# Review of an antibody Fv against an inhibitor I9 domain-containing protein

The target is an inhibitor I9 domain-containing protein from leotiomyceta.

Target sequence: MPLYNVTLKQDAPPEELEKAKETAKSQGGTIKHEFSLIKGFTVEYPEDHVGPLQSNDHVHVEEDQEVRTQ

Starting Fv, numbered sequentially along each chain: VH: QVQLQQSGPRLVRPSQTLSLTCAISGDSISRLTAIWSWIRQSPSRGLEWLGRTYLSLTWKDDYAVSVKSRITVNPDTSRNQFTLQLNSVTPEDTALYYCARVYILKRTGKLLIYYWGQGTLVTVSS VL: QSALTQPASVSGSPGQSITISCTGTSSDGGDIDYVSWYQQHPDKAPKVLLYEDSERPSGVSSRFSGSKSGNTASLTISGLQAEDQADYHCSSYDSNKRAVFGGGTKLTVL

Computed backbone of the complex, before any changes:
């Protein structure tokens, strides 16, 4: 199940994060967690999903990174 | 791979300002999921979190109560680095200083101090 | 501020299992947050050993395991090896999301 981190860009209106959550849900994503210090959330998509939410002028989307030993 | 390279003087006189720099490679200081912190270590106090800076709409900072009146952590986006300034130092500020990148964990949204700089031993002595 | 208490030292022989405790004392009376464990060899920076109480980073041996019950987290090292001789630190976050560390435990492998 691919996981993605979605974060609100500097200067983006706060409501754009909520819009991004709704877009992710409409694409079949499930909101797994919302961050406390920064404006963002983690979303999980089914393995056979067609196109996750993409970065735009308001939000940055990146695939979540695995924690590895240094 | 992210690397944190520290620099700064190793000897500071009492009452002066301790200044250290942490240069970041392999990542941007402006990454929206990153938190940049300073931690120090001494035999008498162990590991001690000092403060952080991070970008959340604007640059935010947060400092340990024990040093709040004397500390500043500044981002420098043009040089992709962040700094520690600790004013009015005393010999009790002698420690090994680390910068760190804090990771936001996917499962819980919790924080993890993940990448550590190499450490800078700062001695405060006359 | 919250405090995390670790034993100052623990020892064991090669092949044995040892456990290092990390007990929180919170002024608000609640359970401590998720605990991370760091391994620190002499003259080296700490490295993440465990996070979220029991999760191992990719590449960390399954000989290292963690658990938490109430306000006590535990790090267990099985099949003790000479290279496990190091300092071990537990860490958590207080209610203001500021990191708190235990005093550290020196593990000696005989």
């Amino acid at each position: 199940m691919p996981l993605y981190n979605v974060t609100l860009k500097q200067d983006a209106p706060p409501e754009e994060l909520e819009k991004a959550k709704e877009t992710a849900k409409s694409q079949g994503g499930t909101i797994k967690h919302e961050f406390s210090l920064i404006k963002g959330f983690t979303v999980e998509y089914p393995e056979d999903h067609v196109g996750p939410l993409q970065s735009n002028d308001h939000v940055h989307v990146e695939e979540d990174q695995e924690v590895r030993t240094q | 791979q992210v690397q944190l390279q520290q620099s700064g003087p190793r000897l500071v006189r009492p009452s002066q300002t301790l200044s250290l720099t942490c240069a970041i490679s392999g990542d941007s200081i402006s990454r929206l999921t990153a938190i940049w912190s300073w931690i120090r270590q001494s035999p008498s106090r162990g590991l001690e979190w000092l403060g952080r800076t991070y970008l959340s709409l604007t640059w935010k900072d947060d400092y340990a109560v024990s040093v709040k009146s004397r500390i500043t952590v500044n981002p420098d986006t043009s040089r992709n680095q962040f700094t520690l300034q600790l004013n009015s130092v005393t010999p009790e500020d002698t420690a090994l200083y680390y910068c760190a990148r804090v990771y936001i964990l996917k499962r819980t949204g919790k924080l993890l101090i993940y990448y550590w700089g190499q450490g800078t031993l700062v001695t405060v002595s006359s | 501020q919250s405090a995390l208490t670790q034993p100052a030292s623990v020892s064991g022989s090669p092949g044995q299992s040892i456990t290092i405790s990390c007990t929180g004392t919170s002024s608000d009376g609640g359970d401590i947050d998720y605990v991370s464990w760091y391994q620190q060899h002499p003259d080296k920076a700490p490295k993440v050993l465990l996070y979220e109480d029991s999760e191992r980073p990719s590449g960390v041996s399954s000989r290292f395991s963690g658990s938490k019950s109430g306000n006590t987290a535990s790090l267990t090292i099985s099949g003790l090896q000479a290279e496990d001789q190091a300092d071990y630190h537990c860490s958590s976050y207080d209610s203001n999301k500021r990191a708190v560390f235990g005093g550290g435990t020196k593990l000696t492998v005989l």

All structures and binding effects described here are computed predictions, and none has been measured.

1. S to N at position 58 of the light chain, in CDR-L2, is predicted to be tolerated but brings no gain. Neither version can be placed reliably on the target, so there are no contacts by which to compare these small polar side chains. The starting design remains the incumbent, the best design so far.

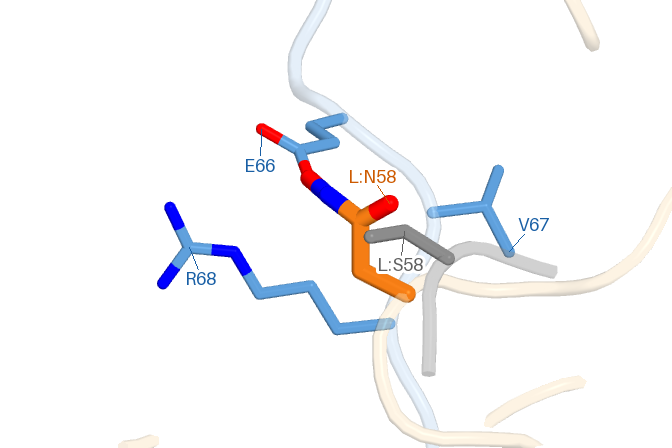
Light S to N at position 58 is shown near target E66, V67 and R68, with the old side chain gray, the new one orange and target residues blue. Only one of the repeated predictions is pictured each time, with dashes for its possible hydrogen bonds; only those that persist from model to model count as bonds in the text.

2. R to K at heavy position 52 (CDR-H2), together with P to K at light position 57 (CDR-L2), ranks worse than the incumbent. The first replacement keeps a positive charge, while the second trades a rigid ring for a flexible, charged chain. The binding geometry is uncertain before and after, and neither can be blamed alone. Both are dropped.

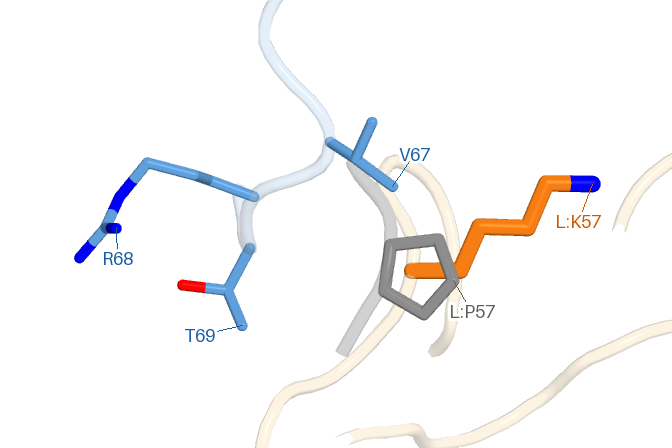
Light P to K at position 57, with target V67, R68 and T69.

3. The calculation disfavors G to T at heavy position 109 (CDR-H3) combined with K to Q at light position 97 (CDR-L3). Threonine restricts a backbone that glycine leaves free, and glutamine removes a charge. Without a dependable model of either complex, the cause stays open, and the incumbent stands.

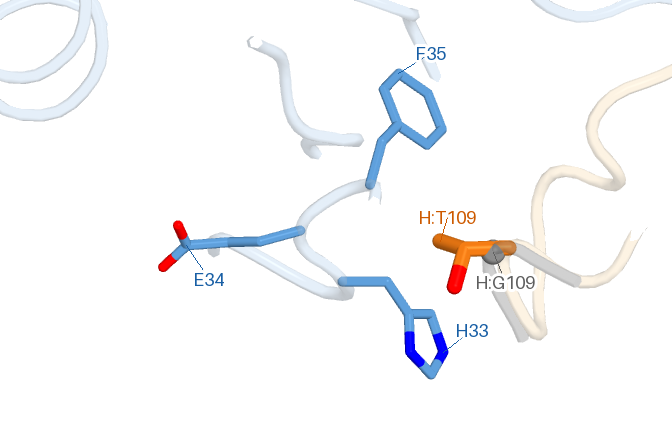
Heavy G to T at position 109, with target H33, E34 and F35.

4. L to V at heavy position 32, in CDR-H1, ranks about level with the incumbent. The side chain becomes shorter but stays hydrophobic, and the Fv still finds no settled position on the target. Leucine is retained.

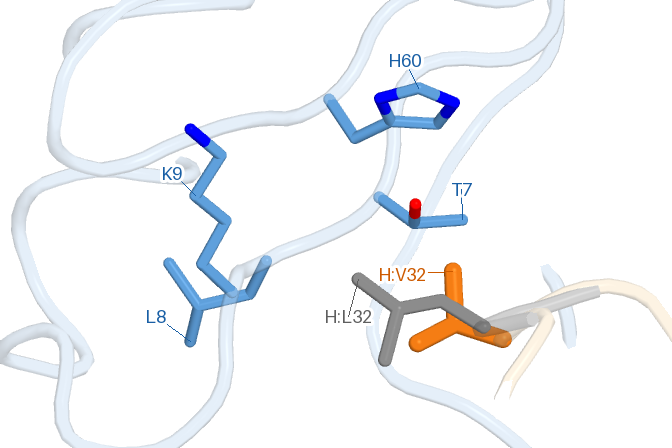
Heavy L to V at position 32, with target T7, L8, K9 and H60.

5. L to P at heavy position 32 (CDR-H1) and K to P at heavy position 106 (CDR-H3) give a better predicted binder. The complex can now be modelled with confidence. Heavy P32 rests against target T7 and H60, while heavy P106 lies against target L3, T42 and D64 and hydrogen-bonds to T42 through its backbone. Prolines may stiffen these loops in shapes that suit the target's strands, although their contributions cannot be separated here. Both enter the new incumbent.

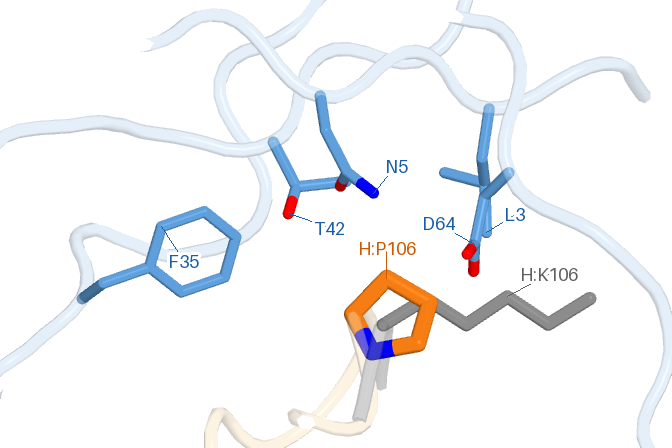
Heavy K to P at position 106, with target L3, N5, F35, T42 and D64.

6. K to D at light position 97, in CDR-L3, is predicted to be advantageous. The lysine leans on target L37, whereas the aspartate hydrogen-bonds to neighboring S36. CDR-H2 also engages more closely: heavy R52 meets target L37, heavy L55 meets target Q10, and heavy L57 forms a main-chain hydrogen bond with target D11. A short acceptor probably suits the serine hydroxyl. Glutamine can also accept hydrogen bonds, but trial 3 pairs it with another replacement in an earlier design, making it a poor comparison. The aspartate is carried forward.

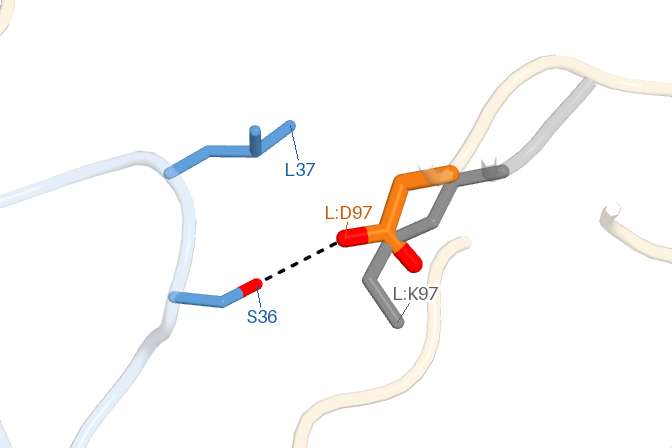
Light K to D at position 97, with target S36 and L37.

7. With I to Q at heavy position 35, in CDR-H1, the design ranks far worse. The isoleucine only grazes target L37, yet with glutamine the Fv loses its reliable placement altogether. So slight a contact does not explain the loss; perhaps the hydrophobic side chain also supports the surrounding binder loops. Isoleucine stays.

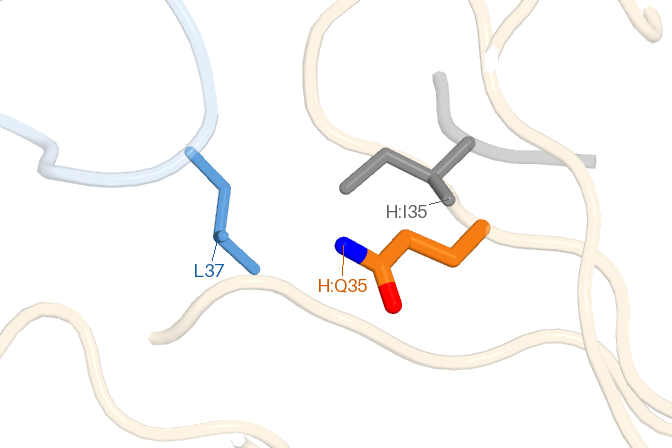
Heavy I to Q at position 35, with target L37.

8. P to Y at heavy position 32 (CDR-H1) plus Y to T at heavy position 54 (CDR-H2) makes a poorer predicted binder. Heavy Y32 keeps target H60 but exchanges T7 for K9, and the smaller heavy T54 keeps target L37 but no longer reaches I38. Heavy T33 picks up target I38 while losing its hydrogen bond to E62. Hydrogen bonds from heavy S56 and L57 to the target backbone at L37 and D11 also disappear. Either replacement could be disturbing these adjacent loops, and neither is kept.

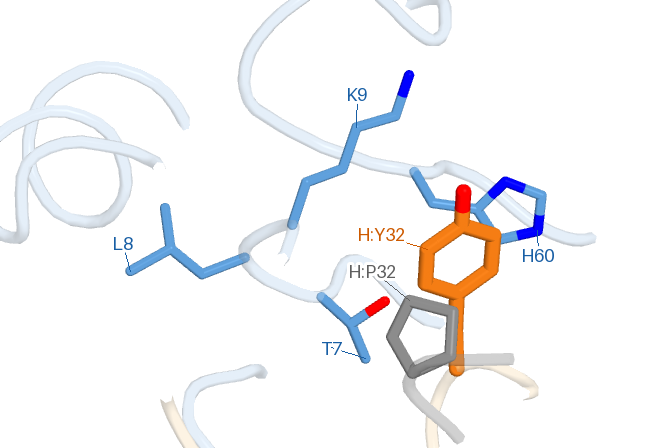
Heavy P to Y at position 32, with target T7, L8, K9 and H60.

9. R to I at heavy position 52, in CDR-H2, is predicted to be damaging. Arginine lies against target L37, which the shorter isoleucine hardly reaches. Heavy T33 gains contact with target N5, but heavy L55 leaves target Q10, and the backbone hydrogen bonds from heavy L57 to target D11 and heavy P106 to target T42 are lost. Facing a leucine with a more hydrophobic residue appears not to be enough. The incumbent keeps arginine.

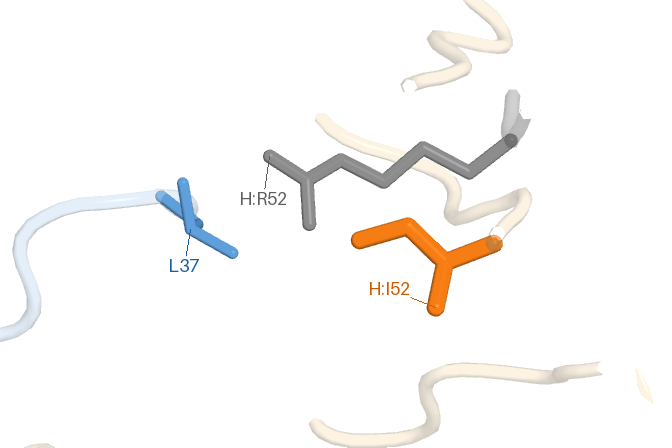
Heavy R to I at position 52, with target L37.

10. P to L at light position 57, in CDR-L2, ranks worse. The proline sits against target V67 and R68, while leucine merely brushes R68. The changes extend to the other chain: heavy T33 gains target N5 but loses its hydrogen bond to E62, and heavy L55 and L57 lose their links to target Q10 and D11. The compact ring may help seat the whole Fv, which would also fit the result with lysine in trial 2. Proline is retained.

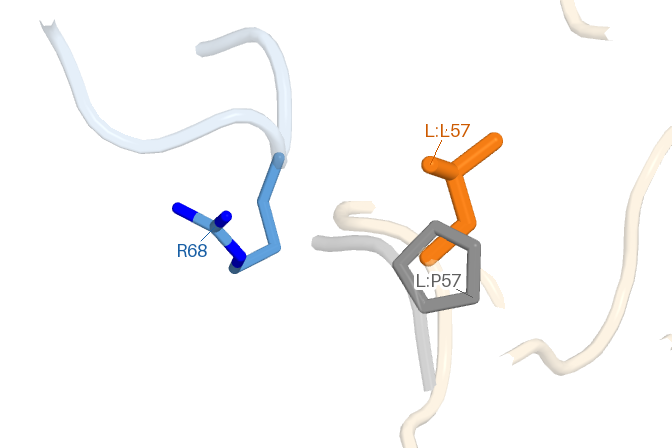
Light P to L at position 57, with target R68 and the old binder laid onto the new pose.

11. R to Y at heavy position 52, in CDR-H2, is disfavored by the calculation. Tyrosine preserves the packing against target L37, so that contact does not account for the result. As with isoleucine, heavy T33 gains target N5 while heavy L55 and L57 lose their links to target Q10 and D11. Arginine may therefore matter for how it positions CDR-H2, and it stays in the incumbent.

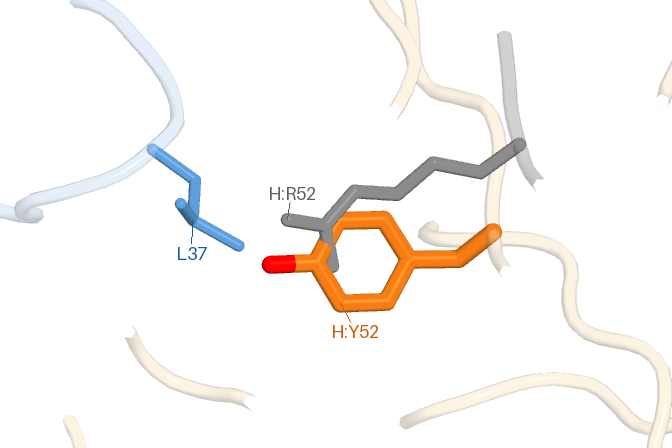
Heavy R to Y at position 52, with target L37.

12. Y to D at heavy position 54, in CDR-H2, yields a far poorer predicted binder. The tyrosine ring covers target L37 and I38, and with aspartate no trustworthy complex emerges. A small charged group offers little surface to this hydrophobic pair and is costly to strip of water. A need for a large, mostly nonpolar side chain would fit both this result and the threonine in trial 8. The replacement is discarded.

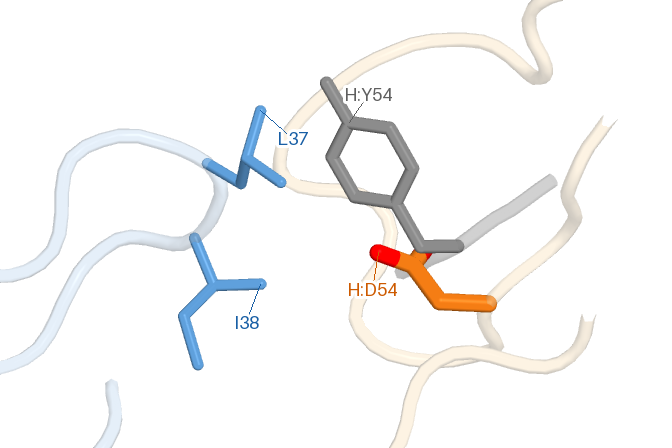
Heavy Y to D at position 54, with target L37 and I38.

13. R to N at heavy position 31, in CDR-H1, ranks far better. A salt bridge with target E62 gives way to a hydrogen bond with the same residue. Heavy P32 now also lies against target L8 and K9, and heavy T33 against target T7, although heavy S56 loses contact with target I38 and heavy Y114 stops packing against target R68. The shorter side chain plausibly lets CDR-H1 settle closer, and a close fit can be worth more than a charge pair. This design becomes the incumbent.

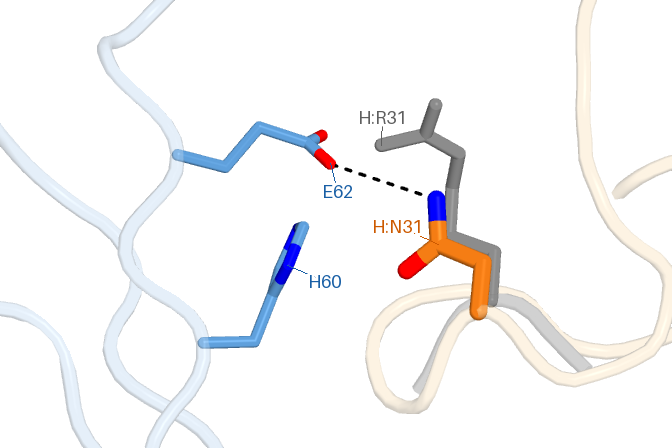
Heavy R to N at position 31, with target H60 and E62.

14. N to R at heavy position 31 (CDR-H1) with P to A at heavy position 106 (CDR-H3) is predicted to be damaging. The salt bridge to target E62 returns, and the packing changes of trial 13 are reversed, including the gains at target T7, L8 and K9. Heavy A106 keeps target L3 and D64, loses N5, and makes a backbone hydrogen bond to T42. Trial 13 points to arginine as a likely cause, leaving the effect of alanine unresolved. The incumbent is unchanged.

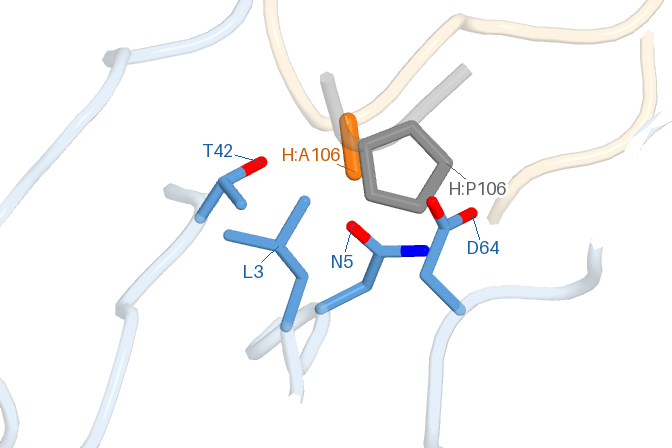
Heavy P to A at position 106, with target L3, N5, T42 and D64.

15. The calculation favors S to D at heavy position 56 (CDR-H2) together with Y to F at light position 93 (CDR-L3). The serine hydrogen-bonds to the backbone of target L37. The aspartate instead rests against target I38 and engages K39 through both a hydrogen bond to its backbone and a salt bridge. Light position 93 makes no persistent target contact with either ring. The contacts suggest that the aspartate matters more, but no variant isolates it. Both replacements are carried forward.

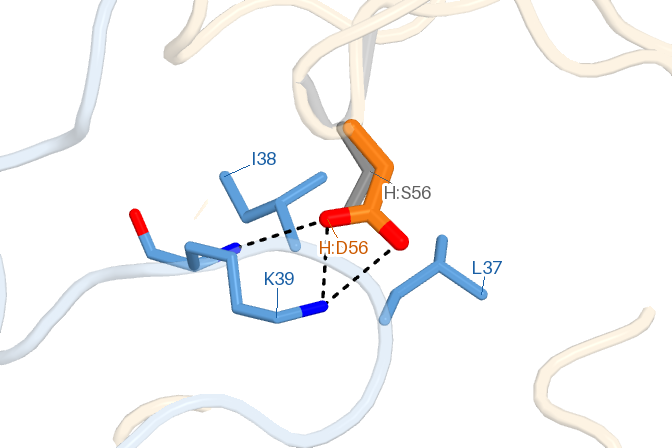
Heavy S to D at position 56, with target L37, I38 and K39.

16. Y to H at heavy position 103 and G to S at heavy position 109, both in CDR-H3, leave the ranking about the same. Heavy Y103 hydrogen-bonds to the backbone of target Q65, whereas histidine only skims target E62. Heavy S109 fits against target H33 and F35, which glycine scarcely reaches, but heavy T108 loses its backbone hydrogen bond to target H33. The gains and losses may offset each other, and the incumbent stands.

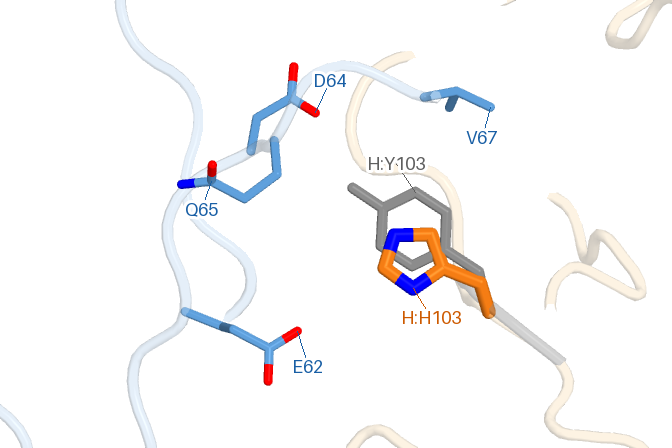
Heavy Y to H at position 103, with target E62, D64, Q65 and V67.

17. Y to K at heavy position 114, in CDR-H3, is predicted to be tolerated, with no advantage. The tyrosine lies against target V67 and Q70 and hydrogen-bonds to Q70 and the R68 backbone. Lysine makes only glancing contact with target Q65, E66, V67 and Q70. Heavy Y115 also loses target Q70, while heavy L112 gains target V67. That new packing may compensate, or bonds to the end of the target chain may contribute little. Tyrosine is retained.

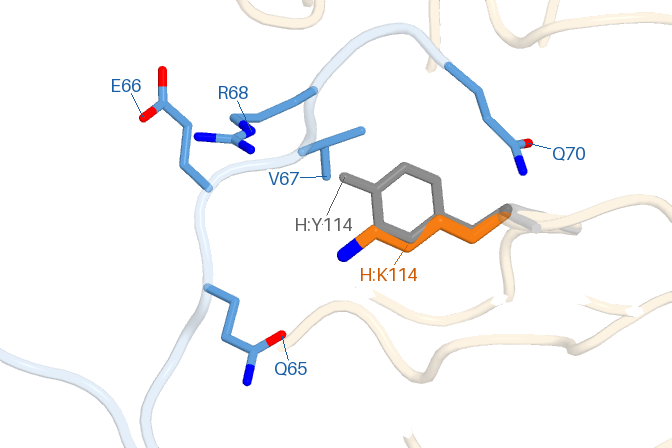
Heavy Y to K at position 114, with target Q65, E66, V67, R68 and Q70.

The best design is the incumbent from trial 15, which ranks far better than the start and has a confidently modelled interface. It differs from the start by heavy N31, P32, D56 and P106, and light F93 and D97.

Final Fv: VH: QVQLQQSGPRLVRPSQTLSLTCAISGDSISNPTAIWSWIRQSPSRGLEWLGRTYLDLTWKDDYAVSVKSRITVNPDTSRNQFTLQLNSVTPEDTALYYCARVYILPRTGKLLIYYWGQGTLVTVSS VL: QSALTQPASVSGSPGQSITISCTGTSSDGGDIDYVSWYQQHPDKAPKVLLYEDSERPSGVSSRFSGSKSGNTASLTISGLQAEDQADYHCSSFDSNDRAVFGGGTKLTVL

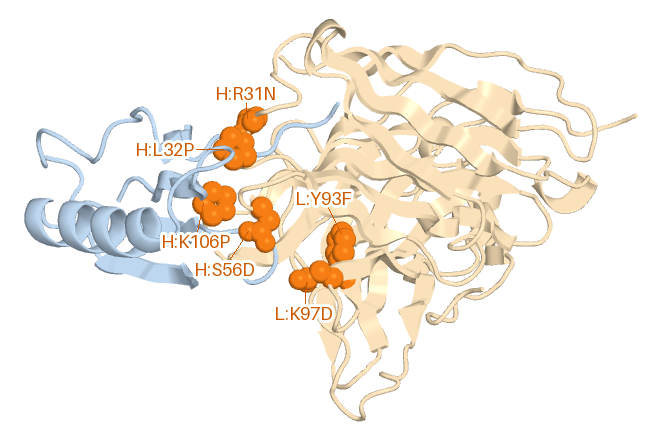
The whole final complex, with the target pale blue, the binder pale orange and side chains that differ from the start as orange spheres.

Against the target's strands, the predictions favor compact side chains on closely fitting loops. Heavy N31, short and neutral, hydrogen-bonds to target H60 and E62, heavy T33 also bonds to E62, and heavy P32 covers target T7 to K9 and H60. Heavy P106, favored jointly with P32, sits against target L3, N5 and D64, while the CDR-H3 backbone hydrogen-bonds to target N5, H33 and T42.

At the target loop from S36 to K39, the predictions favor nonpolar cover in the middle and short acidic partners at the edges. Heavy I35, R52 and the aromatic Y54 surround target L37, with heavy Y54 and I104 covering target I38. Light D97 bonds to target S36, and heavy D56, favored alongside light F93, pairs with target K39. Next to it, heavy L55 and L57 reach the target stretch around Q10 and D11. At the target's tail, the predictions favor the compact light P57 against V67 and R68, while the replacements tried at heavy positions 103, 109 and 114 are tolerated.

The calculation most strongly disfavors glutamine at heavy position 35, aspartate at heavy position 54 and, relative to asparagine, arginine at heavy position 31 despite its salt bridge. It also disfavors every tested design that gives up heavy R52 or light P57.